Interviewer: This site on an HTH cro/C1-type domain-containing protein mixes acidic and basic side chains with a few hydrophobic ones, so a binder has to make up for the water it strips from charged groups. Our candidate is a nanobody.

The target is: MAMKNSIRVQRAIKNITQAELASLVNVSRQTINTMESGKYIPSTVLSLKIAAIFGVSVEQVFELEEGD

The starting nanobody is: QVQLVESGGGLVQPGGSLRLSCAASGFSSEEFSRTPLGWFRQAPGQGLEAVAAILGSGRRTYYADSVKGRFTISRDNSKNTLYLQMNSLRAEDTAVYYCAADNPSGGGKEEDDFYWGQGTLVTVSS

Modelled complex:
Amino acid sequence: MAMKNSIRVQRAIKNITQAELASLVNVSRQTINTMESGKYIPSTVLSLKIAAIFGVSVEQVFELEEGD
Amino acid sequence: QVQLVESGGGLVQPGGSLRLSCAASGFSSEEFSRTPLGWFRQAPGQGLEAVAAILGSGRRTYYADSVKGRFTISRDNSKNTLYLQMNSLRAEDTAVYYCAADNPSGGGKEEDDFYWGQGTLVTVSS
């Protein structure tokens, strides 16, 4: 099942770069980049950390594609 | 070749309302319905500010604190169109407003994160 994300949108809302987000959640910038393109599905823990950085629920950042 | 064209900007008095529209082309109907969209603005001498965002299904929205309760983002996926209803306008809302569509092909440069429109000017002044 593919998981969609809005990380680029949320970073723009908070005005932070991929590198800044990566630092905040202790992963590489490349990990953030591959996640944004949908090539990497984060762990539950990483997903929750990212949502916490953005100050939103995990469902506002990551969305399952219904009907897949 | 995705294109976004904004309209609906203009001069309005404080307390007034405007509705901005953004017509998208170059998406398939399926692509558009899945694409996160947003409105950004840039006031004179300032950087870009994210104003509002709406995710593909339309069920999830975000608003900057400065516009919550006054602005409403919406989308019409049958018309490939994004809207921003702006109520209770203030002088501080004066800016060029840009429509943006998420660009999954972005390569880590922030200017490549989105497809961008050319902008529409909103002036709130007596």

How should we read each step?

Designer: All structures and effects on binding are computed, and none is measured. Each replacement is compared with the template, the best design so far, which begins as a nanobody that the model cannot place reliably. Numbering runs sequentially along each chain, with no antibody scheme.

Interviewer: What does E to Q at position 110, in the nanobody's CDR3, do?

Designer: Expected affinity stays about the same, so the template is kept. The replacement removes a negative charge, but neither version has a dependable pose to interpret.

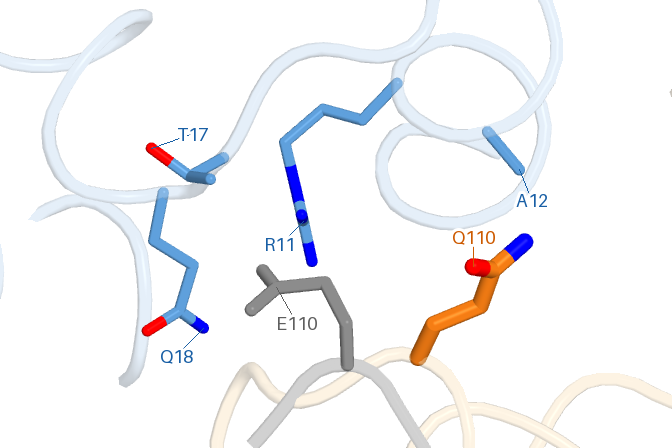
E to Q at position 110, with the old side chain gray, the new one orange and target R11, A12, T17 and Q18 blue. In every panel, a dashed line is a polar contact in that particular model; the description keeps to bonds found in a majority of the models.

Interviewer: And N to Y at position 103, also in CDR3?

Designer: That is expected to reduce affinity. A small amide becomes a bulky ring, but with the placement still uncertain, contacts cannot explain the loss.

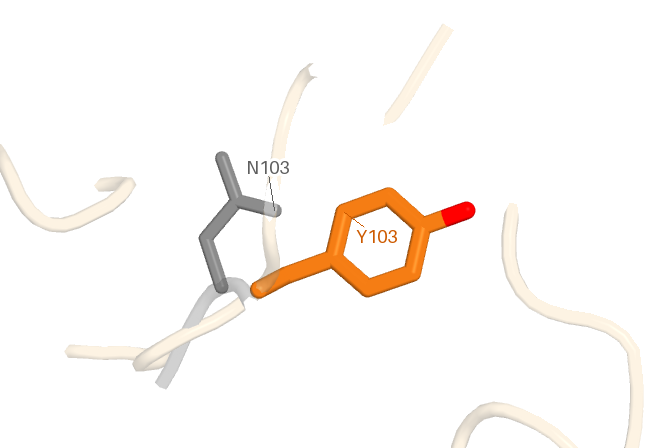
N to Y at position 103, with no target residue near enough to draw.

Interviewer: What about R to Y at position 60, in CDR2?

Designer: This is expected to enhance affinity, and it becomes the template. The nanobody now takes a credible pose, with its Y60 against target E59 and Q60. A broad, rigid ring may settle on those helical residues better than flexible arginine does.

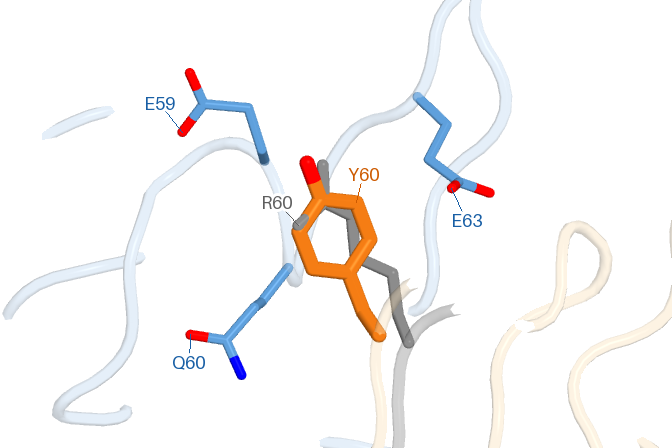
R to Y at position 60, with target E59, Q60 and E63.

Interviewer: How does P to N at position 104, in CDR3, fare?

Designer: Predicted affinity is essentially unchanged, and proline stays. It only grazes target R8 and S37, and asparagine grazes those and E36. Binder P36 gains contact with target S6, and binder E110 a salt bridge to target R11, without evident benefit.

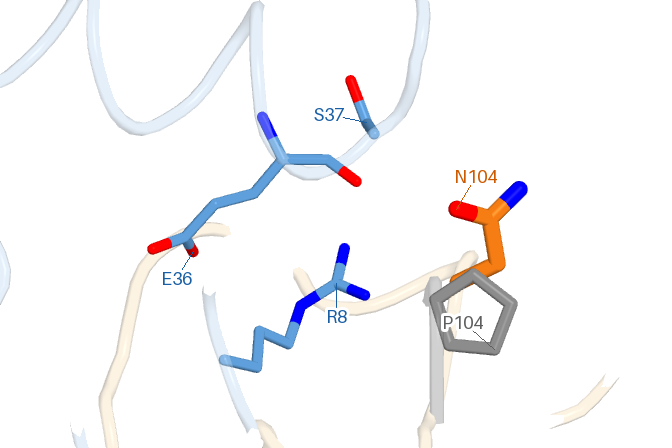
P to N at position 104, with target R8, E36 and S37.

Interviewer: Back in CDR2, what follows from Y to N at position 60?

Designer: Affinity is expected to fall. Where tyrosine rests on target E59 and Q60, asparagine merely brushes them and E63, so lost packing is a likely cause. Elsewhere, binder E110 pairs with target R11, while binder R34 presses against the similarly charged target K4.

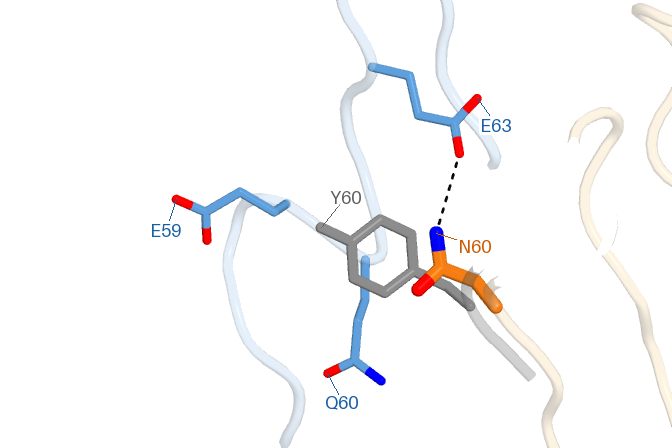
Y to N at position 60, with target E59, Q60 and E63.

Interviewer: And Y to F at position 60?

Designer: No real change in affinity is expected, and the template keeps tyrosine. Phenylalanine lies against the same target E59 and Q60, which suggests that the ring matters and the hydroxyl is dispensable.

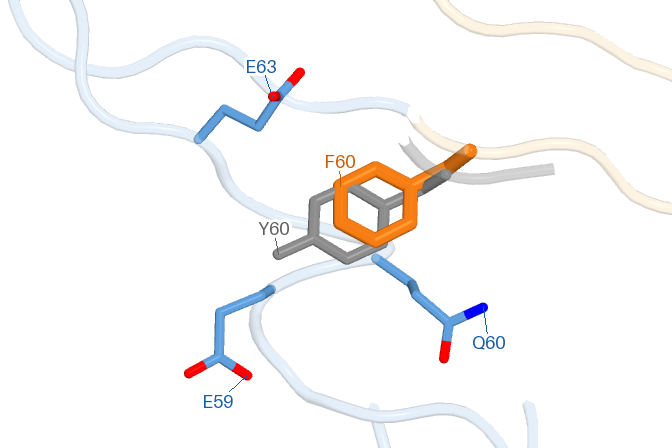
Y to F at position 60, with target E59, Q60 and E63.

Interviewer: What about Y to K at position 60?

Designer: Lysine is expected to reduce affinity. The packing against target E59 and Q60 gives way to an uncertain pose. As with the original arginine, a flexible positive side chain seems a poor substitute for a ring, despite the acids nearby.

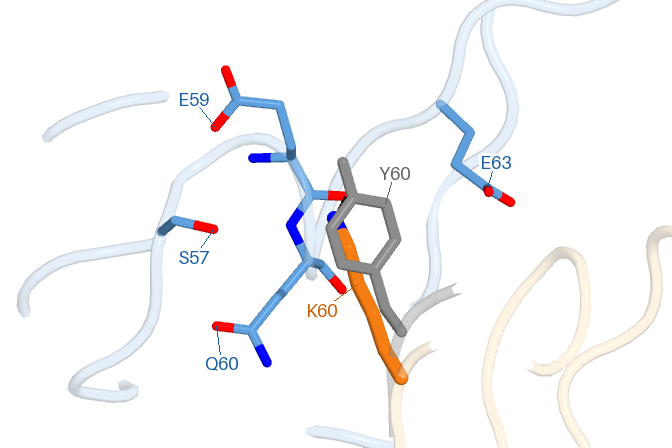
Y to K at position 60, with target S57, E59, Q60 and E63.

Interviewer: In CDR3, what does G to Y at position 107 do?

Designer: Lower affinity is predicted. Glycine skims target Q18 and N33, while tyrosine skims only N33, though binder R34 gains contact with target K4. The ring finds little to rest on, and the loop may need glycine's flexibility.

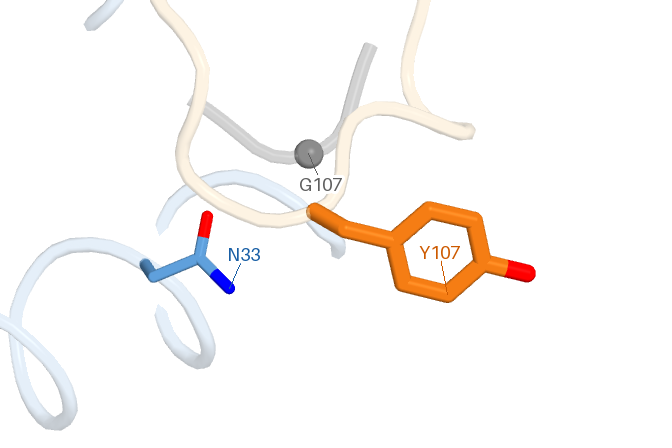
G to Y at position 107, with target N33.

Interviewer: How about Y to W at position 62, in CDR2?

Designer: Expected affinity holds level, so tyrosine remains. Either ring covers the hydrophobic target I13. The larger one brings no apparent advantage, even with an added contact between binder P36 and target S6.

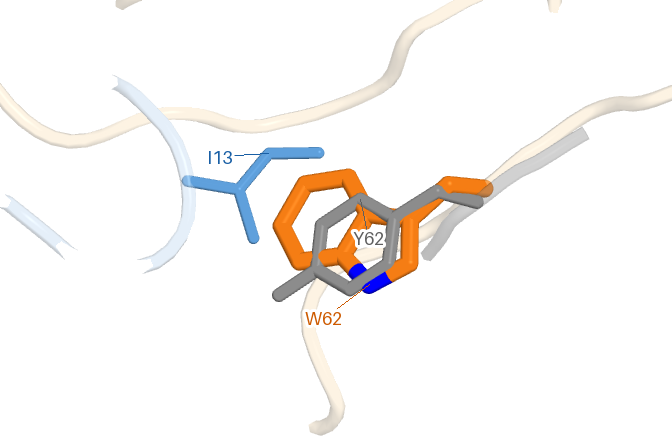
Y to W at position 62, with target I13.

Interviewer: And P to W at position 104, in CDR3?

Designer: It is expected to reduce affinity. Proline hardly reaches the target, whereas tryptophan lies against target M1, K4, N5 and S37, and binder D113 gains a salt bridge to target R8. Those gains don't explain the result; perhaps accommodating the bulk strains the loop.

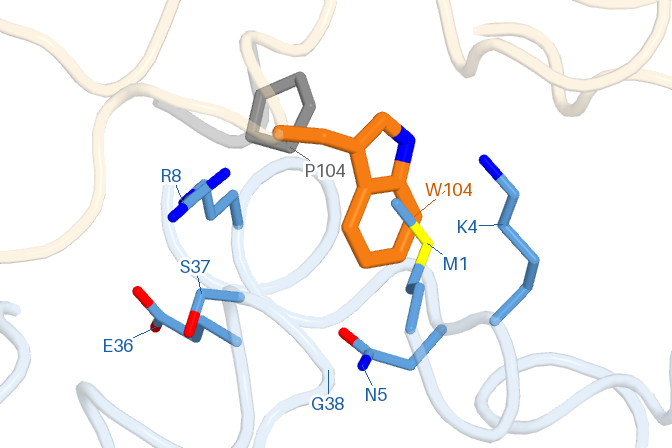
P to W at position 104, with target M1, K4, N5, R8, E36, S37 and G38.

Interviewer: What happens with D to Y at position 113, in the same loop?

Designer: A large drop in affinity is expected. Aspartate leans on target R8 and forms a salt bridge with R11, although it sits near the target's acidic E36. With tyrosine, the model no longer settles on a pose, suggesting that the bridge is an anchor worth the nearby repulsion.

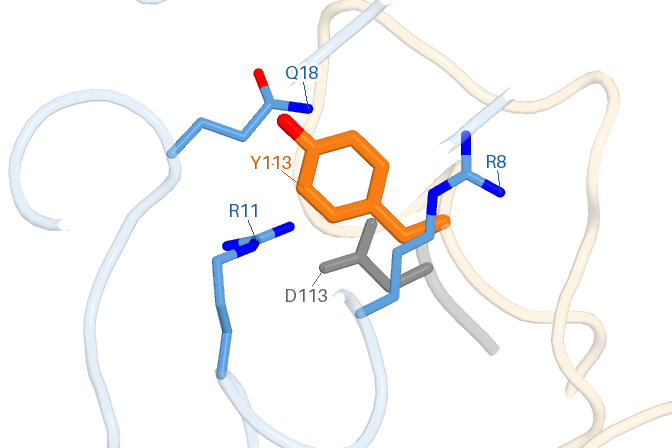
D to Y at position 113, with target R8, R11 and Q18.

Interviewer: And N to D at position 103, also in CDR3?

Designer: This is expected to reduce affinity. The template's asparagine has a backbone hydrogen bond to target R8, and aspartate leaves the placement unreliable. The two are similar in shape, so the added charge or lost amide may unsettle the loop. Tyrosine also lacks that amide.

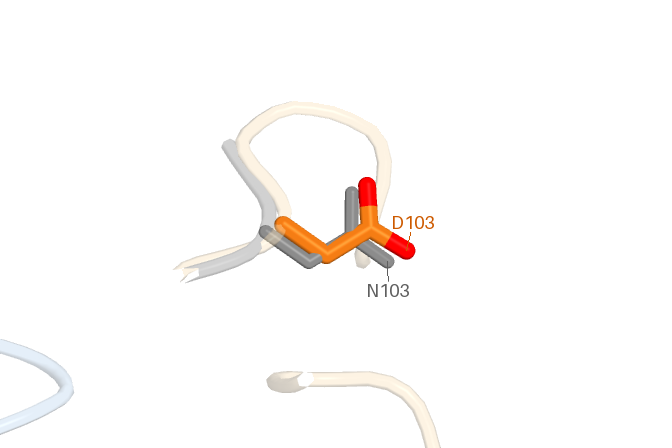
N to D at position 103, with no target residue near enough to draw.

Interviewer: What does Y to A at position 62, in CDR2, give?

Designer: Predicted affinity goes down. Tyrosine covers target I13, but alanine scarcely reaches it or Q10. Binder F114 also loses target A12, while binder P36, A50 and A53 pick up target S6, A12 and V9, respectively. Since tryptophan is tolerated, covering I13 probably takes a large side chain.

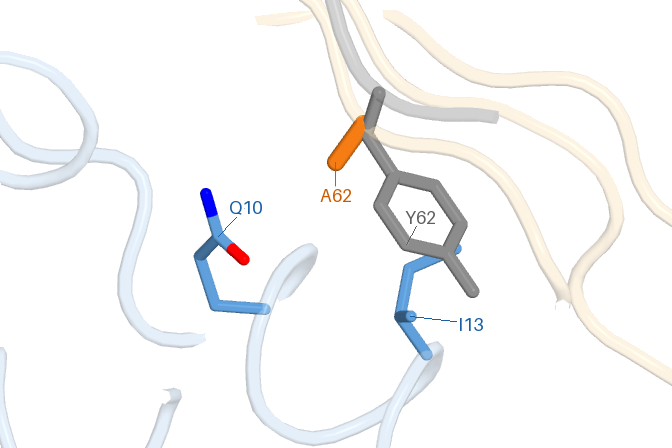
Y to A at position 62, with target Q10 and I13.

Interviewer: How does S to R at position 57, in that loop, fare?

Designer: It is expected to enhance affinity, and it joins Y60 in the template. Serine's hydrogen bond to target E63 becomes a salt bridge, plausibly a better match for that acidic loop. Binder P36 also gains contact with target K4 and S6, and binder L55 with target V9, which may contribute.

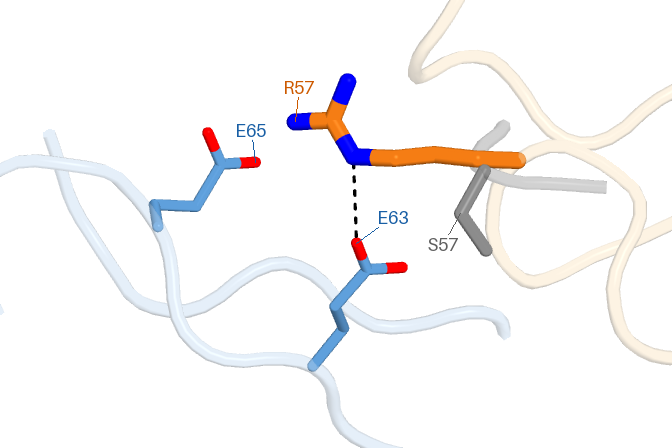
S to R at position 57, with target E63 and E65.

Interviewer: In CDR1, what about P to D at position 36?

Designer: This is expected to enhance affinity greatly, and it enters the template. Proline simply rests against target K4, S6 and V9. Aspartate keeps the V9 contact while forming a salt bridge with K4 and a hydrogen bond with S6, so satisfying those polar groups probably drives the gain. Meanwhile, binder D102 trades its bridge to target K4 for contact with V9, which binder L55 leaves.

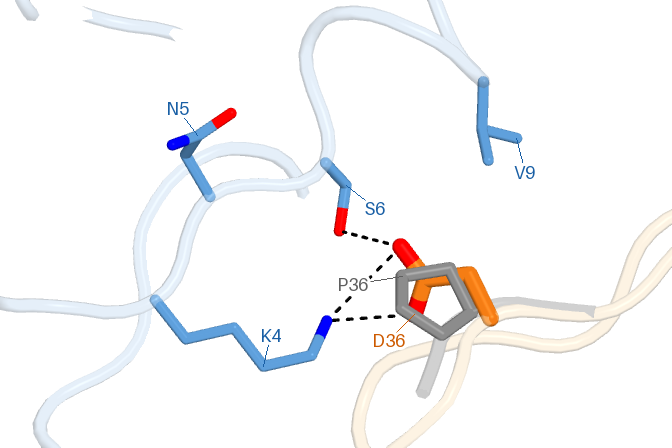
P to D at position 36, with target K4, N5, S6 and V9.

Interviewer: On this template, what does Y to N at position 60 do?

Designer: Again, it is expected to reduce affinity. Packing on target E59 and Q60 dwindles to a light touch, binder R59 loses its salt bridge to target E63, and binder D102 leaves target V9. The new charge pairs apparently do not make the ring redundant.

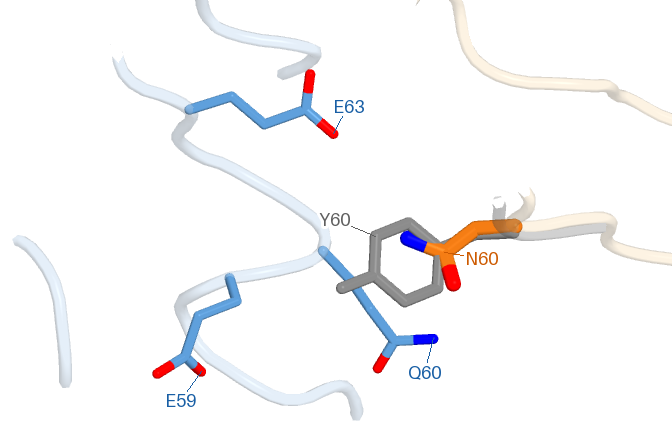
Y to N at position 60, with target E59, Q60 and E63.

Interviewer: Which design comes out best overall?

Designer: The one carrying R to Y at position 60, S to R at position 57 and P to D at position 36. Its expected affinity is far above that of the start, and its interface is modelled with confidence.

Its sequence is: QVQLVESGGGLVQPGGSLRLSCAASGFSSEEFSRTDLGWFRQAPGQGLEAVAAILGRGRYTYYADSVKGRFTISRDNSKNTLYLQMNSLRAEDTAVYYCAADNPSGGGKEEDDFYWGQGTLVTVSS

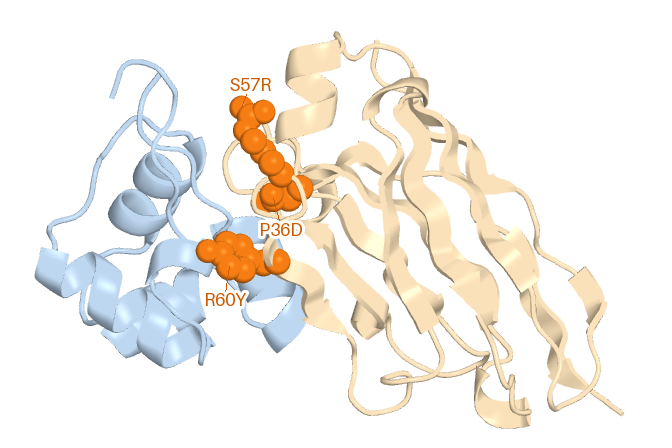
The whole final complex, with the target pale blue, the binder pale orange and the side chains that differ from the start as orange spheres.

Interviewer: So what does this target want from a binder?

Designer: The predictions favor charges matched to particular partners. Aspartate suits binder position 36, facing target K4 and S6, and position 113, facing target R11. Arginine suits position 57: in the final model it pairs with target E65, while binder R59 takes target E63.

They also favor aromatic rings, with tyrosine or phenylalanine at position 60 against target E59 and Q60, and tyrosine or tryptophan at position 62 over target I13. Binder F40, A50 and F114 help cover the target's hydrophobic V9, A12 and I13, and binder D102 pairs with target R8, although no step varies those positions.

Finally, the predictions favor keeping asparagine at position 103 and avoiding bulky rings at CDR3 positions 104, 107 and 113, small side chains at 60 or 62, and positive charge at 60. Neither extra contact nor an opposite charge nearby is enough by itself to raise predicted affinity.